Substitutions in an antibody Fv against an OmpA-like domain

The target, an OmpA-like domain-containing protein from Neoroseomonas lacus (possibly a single domain of it): MAPAQMGRVDVIGHIDGAEVQRGLSIVGEQRARAVAEWLIAAGISRGLVRLCPVNVRDMLVPTPPGVAEPWNRWTEVVRQ

The starting Fv, heavy and light chains: VH: QVQLKESGPGLVAPSQSLSITCTVSGFSLSFQIVNWVRQPPGKGLEWLGMINPDGDTEYNSALKSRLSISKDNSKSQVFLKMNSLHTDDTARYYCARSQRARMKYWGQGTTLTVSS VL: DIQMTQSPASLSASVGETVTITCRASGNINDALAWYQQKQGKSPQLLVYYADDLADGVPSRFSGSGSGTQYSLKINSLQPEDFGSYYCQHRFSRPITFGGGTKLEIK

Numbering is sequential along each chain and follows no antibody scheme. None of these antibodies has been made or assayed, and all structures and binding effects are computed.

The site spans a target loop from R57 to P64, strand residues D10, I12 and W74 to V78, and helix residues V35, W38 and W71. At the start, heavy-chain CDR-H1 lies against V35, W38 and the W74 strand, CDR-H2 against L60, W71 and W74, and CDR-H3 around D10 and D58. The light chain meets the loop and nearby E69. Each variant is built on and compared with the template, the best design so far.

The first substitution is R to L at heavy-chain position 100, in CDR-H3. This variant's affinity for the target is estimated to be far lower than the template's. The arginine forms salt bridges with target D10 and D58, packs against I12 and D58, and makes a backbone hydrogen bond to E76. With leucine, no reliable binding pose emerges. A short hydrocarbon side chain cannot pair with the aspartates, which may explain the loss.

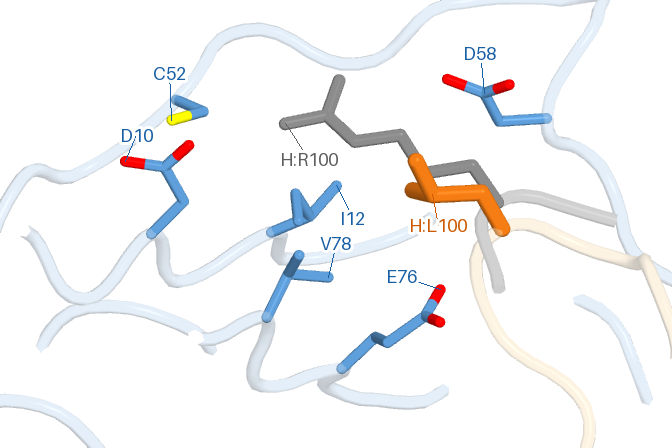
R to L at heavy-chain position 100, with the old side chain in gray, the new one in orange, and target residues including D10, I12, D58 and E76 in blue. Dashes in these pictures mark polar contacts in a single prediction; the text counts only contacts that most of the models share.

Next is R to V at heavy-chain position 102, in the same loop. Its predicted effect is to reduce binding sharply. The arginine forms a salt bridge with target D58, whereas the valine variant cannot be placed on the target with confidence. D58 appears to need this positive partner even with heavy-chain R100 present.

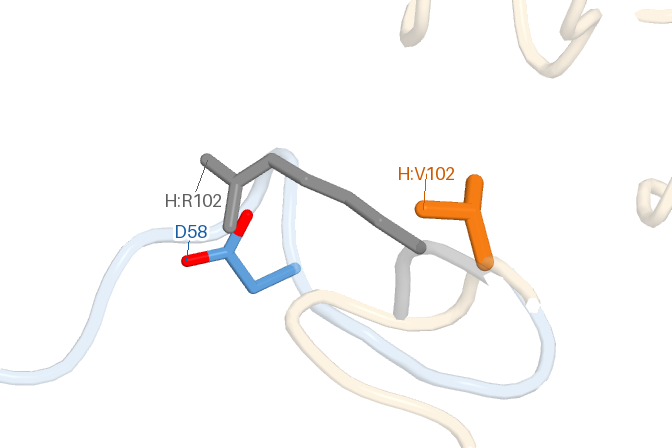
R to V at heavy-chain position 102, beside target D58.

In CDR-H2, D to S at heavy-chain position 56 presumably makes the binder much inferior to the template in modelled binding. The aspartate only grazes target W71, and the serine variant has no dependable pose. So faint a contact does not explain so large an effect.

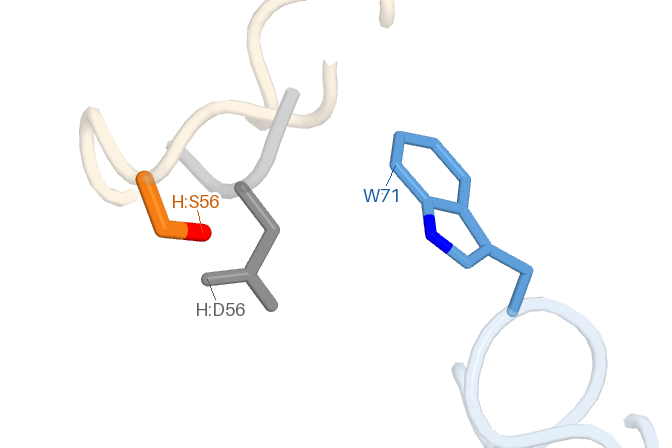
D to S at heavy-chain position 56, with the variant laid onto the template's pose near target W71.

Also in CDR-H2, E to L at heavy-chain position 58 probably improves binding, according to the prediction. Both side chains pack against target W71, but leucine offers the indole ring a nonpolar surface without bringing a carboxylate alongside it, a plausible advantage. Elsewhere, light-chain F92 gains packing on target T63, and light-chain S93 a backbone hydrogen bond with P62. Heavy-chain I33 and light-chain R94 lose their packing on W71, as does heavy-chain Q32 on E76. This variant becomes the template.

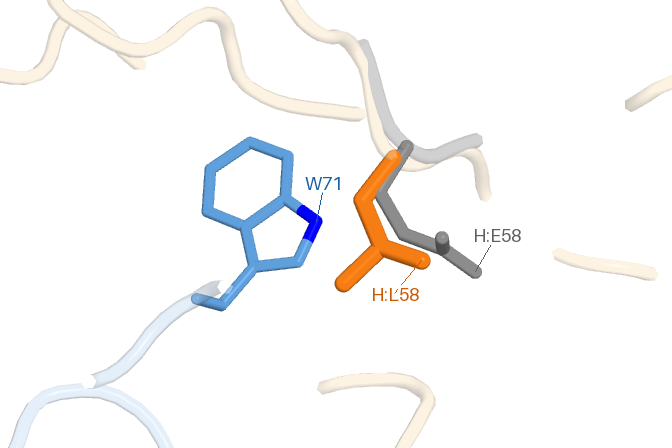
E to L at heavy-chain position 58, beside target W71.

If the binder takes on F to K at light-chain position 92, in CDR-L3, its engagement with the target is expected to be impaired. Phenylalanine packs along target P62, T63 and P64. Lysine merely brushes the prolines, and the backbone hydrogen bond between light-chain S93 and P62 disappears. A flexible, charged side chain seems a poor cover for proline rings. The template is unchanged.

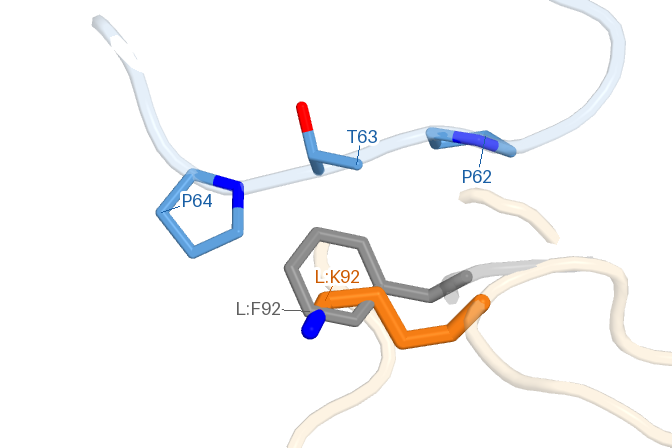
F to K at light-chain position 92, with target P62, T63 and P64.

With R to Y at heavy-chain position 100, predicted binding goes down. Tyrosine keeps the packing on target I12 and D58 and the backbone bond to E76, adds V78, and removes a positive charge from the vicinity of target R50. However, the salt bridges to D10 and D58 are gone. Light-chain D52 and D53 also lose theirs to target R57, although some new contacts form, including a hydrogen bond from light-chain Y50 to D58. Taken with the leucine result, this suggests that a long aromatic side chain can supply the packing but cannot replace the charge. Arginine stays.

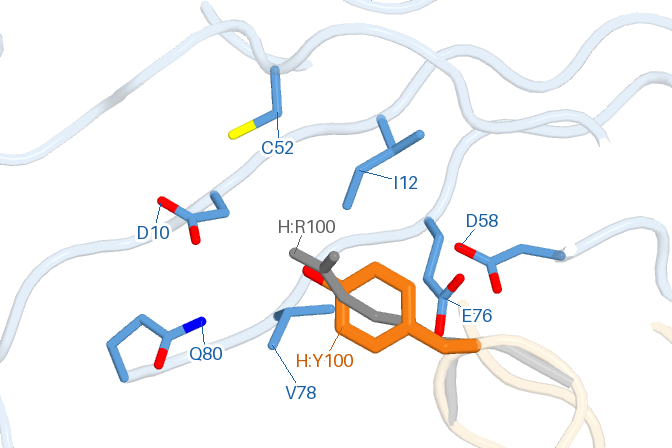
R to Y at heavy-chain position 100, among target residues including D10, I12, D58, E76 and V78.

For S to T at heavy-chain position 98, in CDR-H3, affinity is estimated to be close to the template's. Serine sits at the fringe of target E76, and threonine makes only glancing contact with E76 and L60. The extra methyl group apparently fits without adding useful packing. Serine is retained.

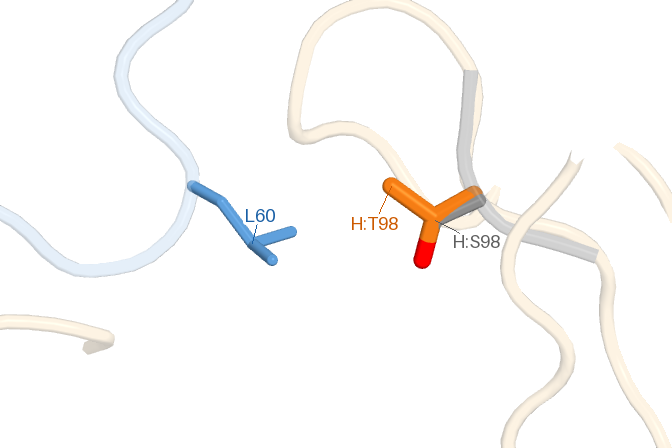
S to T at heavy-chain position 98, near target L60.

The computed effect of L to F at heavy-chain position 58 is to reduce binding greatly. Like leucine, phenylalanine packs on target W71, and it also reaches P70. New packing appears elsewhere, including heavy-chain W47 on W71, but heavy-chain N52 loses W71, and light-chain R91 and F92 lose P62. The larger, rigid ring may shift the interface out of register. Of the residues tried here, the medium-sized nonpolar leucine fares best, and it remains.

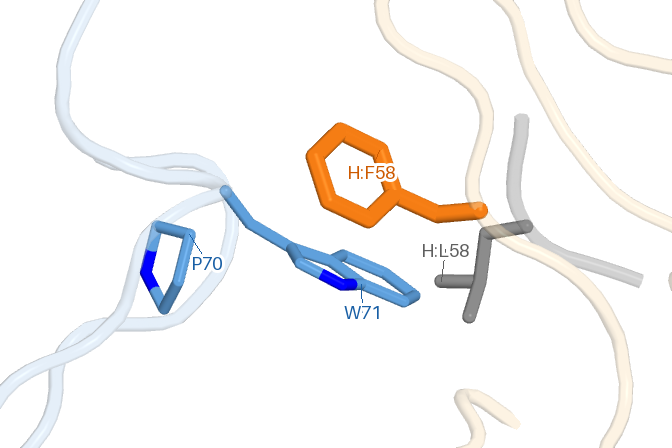
L to F at heavy-chain position 58, with target P70 and W71.

In terms of predicted binding, A to I at heavy-chain position 101 makes the binder far inferior to the template. Alanine packs against target D58 from its place between the CDR-H3 arginines R100 and R102. Isoleucine extends to L60 as well, but heavy-chain R100 loses its packing on D58, light-chain A32 loses P62, and light-chain D52 loses its salt bridge with R57. The branched side chain probably crowds the target loop, so the template keeps alanine.

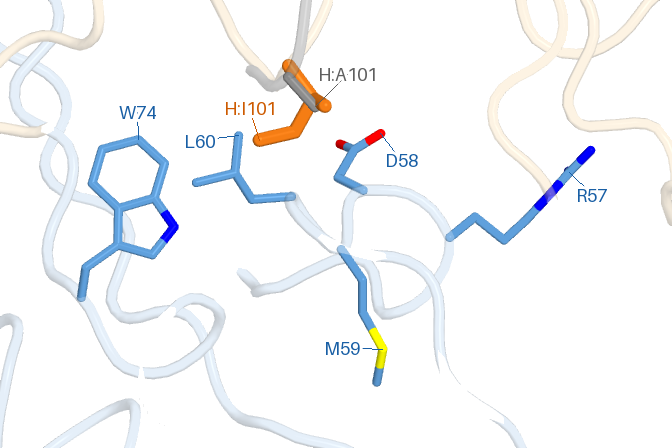
A to I at heavy-chain position 101, with target R57, D58, M59, L60 and W74.

F to I at light-chain position 92 probably makes no real difference to modelled binding. Isoleucine still packs on target P62 and T63, though no longer on P64, and heavy-chain D56 gains packing on W71. Set beside the lysine variant, this suggests that the position needs nonpolar bulk, which need not be aromatic. Phenylalanine is kept.

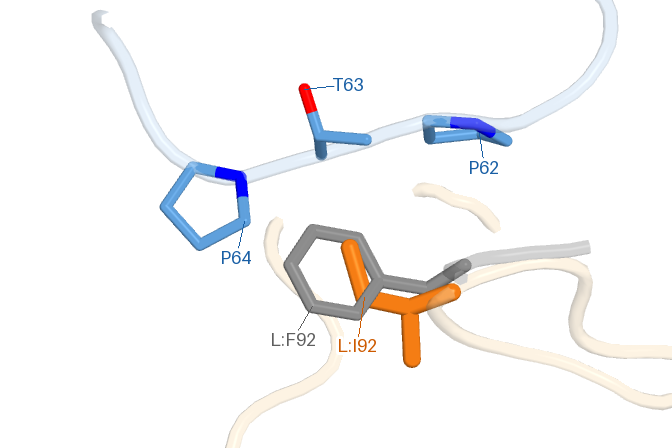
F to I at light-chain position 92, with target P62, T63 and P64.

If the binder takes on R to G at heavy-chain position 102, its engagement with the target is expected to be severely impaired. The salt bridge with target D58 vanishes, and glycine makes no lasting contact. Heavy-chain R100 also loses its packing on I12, and light-chain R91 its hydrogen bond to the M59 backbone, while light-chain Y50 gains a backbone bond to R57. Valine and glycine differ in bulk and flexibility yet both fare badly, which points to the missing arginine charge as the common cause.

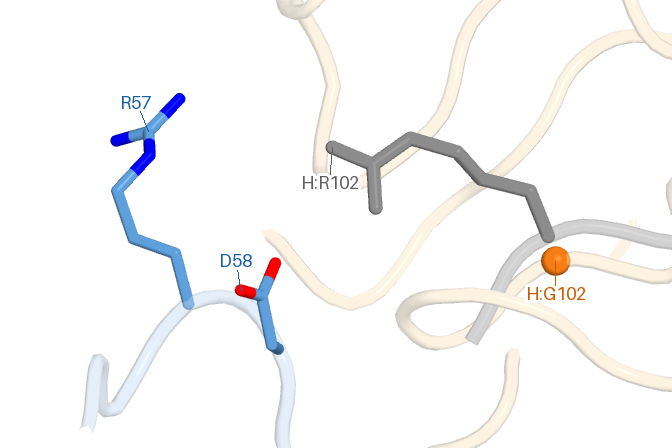
R to G at heavy-chain position 102, with target R57 and D58.

With M to Y at heavy-chain position 50, in CDR-H2, computed binding goes down steeply. Both residues pack on target L60 and W71, and heavy-chain D56 even gains packing on W71, so the contacts do not account for the drop. Possibly flexible methionine fits this space in a way that a rigid phenol ring cannot. Methionine stays.

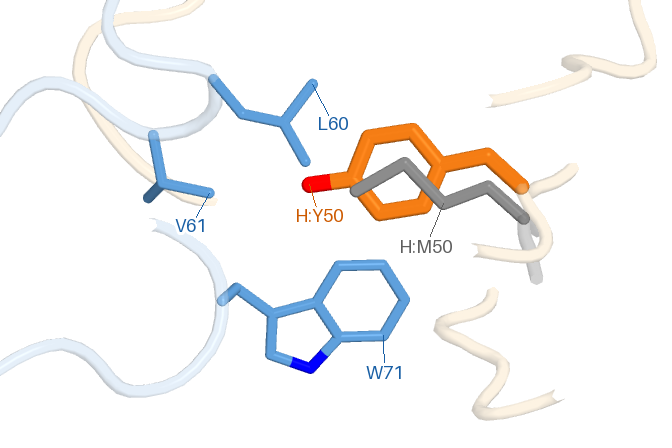
M to Y at heavy-chain position 50, with target L60, V61 and W71.

For Q to S at heavy-chain position 32, in CDR-H1, affinity is estimated to be higher than the template's. Glutamine hydrogen-bonds to the backbone of target V77, while serine has only light contact with W74 and V77. However, heavy-chain F31 regains a backbone-to-backbone hydrogen bond with V77 that it had in the starting design, and heavy-chain R97 now bonds to the V77 backbone too. The smaller side chain may give its neighbors better access to the strand. This variant becomes the template.

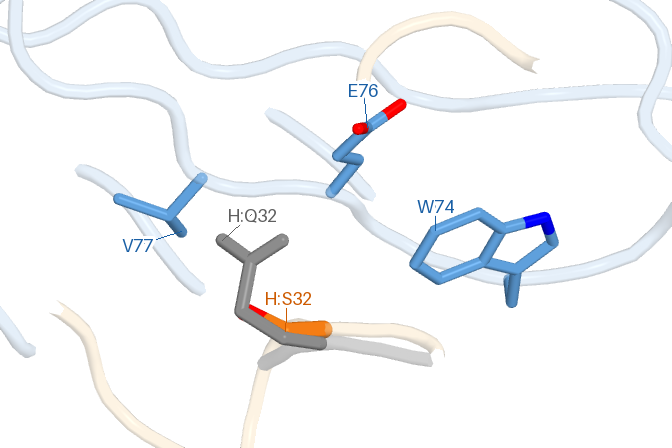
Q to S at heavy-chain position 32, with target W74, E76 and V77.

The predicted effect of R to D at light-chain position 91, in CDR-L3, is to reduce binding markedly. Arginine hydrogen-bonds to the backbone of target M59 and L60 and packs on P62, whereas aspartate scarcely reaches L60 and P62. Light-chain R94 picks up a bond to the L60 backbone, but light-chain A32 loses P62, and light-chain F92 loses P62 and T63. Aspartate is short and cannot donate hydrogen bonds to backbone carbonyls, which likely loosens the hold on the loop. Arginine is retained.

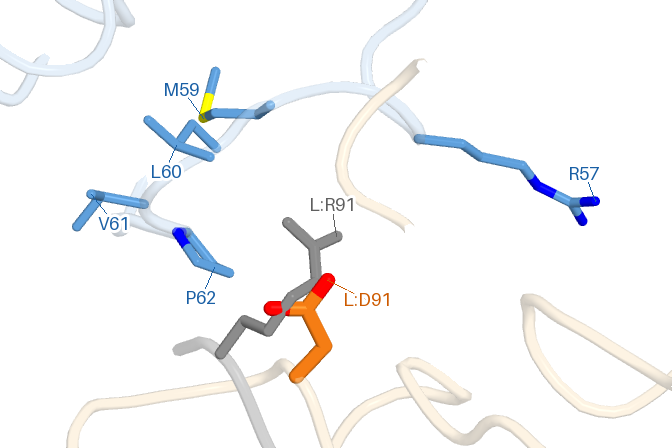
R to D at light-chain position 91, with target R57, M59, L60, V61 and P62.

In the same loop, S to D at light-chain position 93 presumably leaves the binder on par with the template in modelled binding. Either residue makes a backbone-to-backbone hydrogen bond with target P62. The contact belongs to the main chain, which may be why the added charge matters little. Serine is kept.

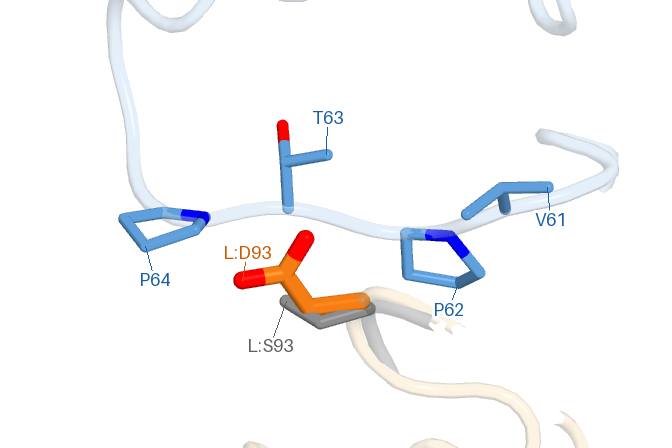
S to D at light-chain position 93, with target V61, P62, T63 and P64.

The best design overall carries E to L at heavy-chain position 58 and Q to S at heavy-chain position 32. Its interface is modelled with confidence, and it is predicted to bind far better than the starting Fv.

The final sequences: VH: QVQLKESGPGLVAPSQSLSITCTVSGFSLSFSIVNWVRQPPGKGLEWLGMINPDGDTLYNSALKSRLSISKDNSKSQVFLKMNSLHTDDTARYYCARSQRARMKYWGQGTTLTVSS VL: DIQMTQSPASLSASVGETVTITCRASGNINDALAWYQQKQGKSPQLLVYYADDLADGVPSRFSGSGSGTQYSLKINSLQPEDFGSYYCQHRFSRPITFGGGTKLEIK

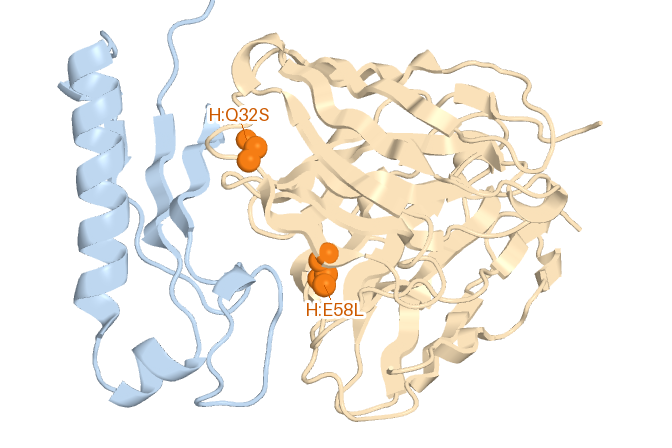
The whole final complex, with the target in pale blue, the binder in pale orange, and the side chains that differ from the start as orange spheres.

For this target, the predictions favor arginines at heavy-chain position 100, facing target D10 and D58, and at 102, facing D58, with a small alanine between them. Around target L60 and W71 they favor nonpolar side chains of moderate size, namely heavy-chain M50 and L58. Heavy-chain D56 is also worth keeping, though the reason is unclear. At the target's V77 strand, they favor a small serine at heavy-chain position 32, with heavy-chain F31 and R97 bonding to the backbone.

Along the target loop, the predictions favor the long hydrogen-bond donor R91 in the light chain, next to a nonpolar F or I at position 92. Light-chain D52 and D53 pair with target R57 in the final model but are not varied here. Heavy-chain position 98 tolerates threonine, and light-chain position 93 tolerates aspartate. The changes to avoid are loss of the arginines at heavy-chain positions 100 and 102 or light-chain position 91, aromatic rings at heavy-chain positions 50 and 58, added bulk at heavy-chain position 101, and lysine against the target's prolines.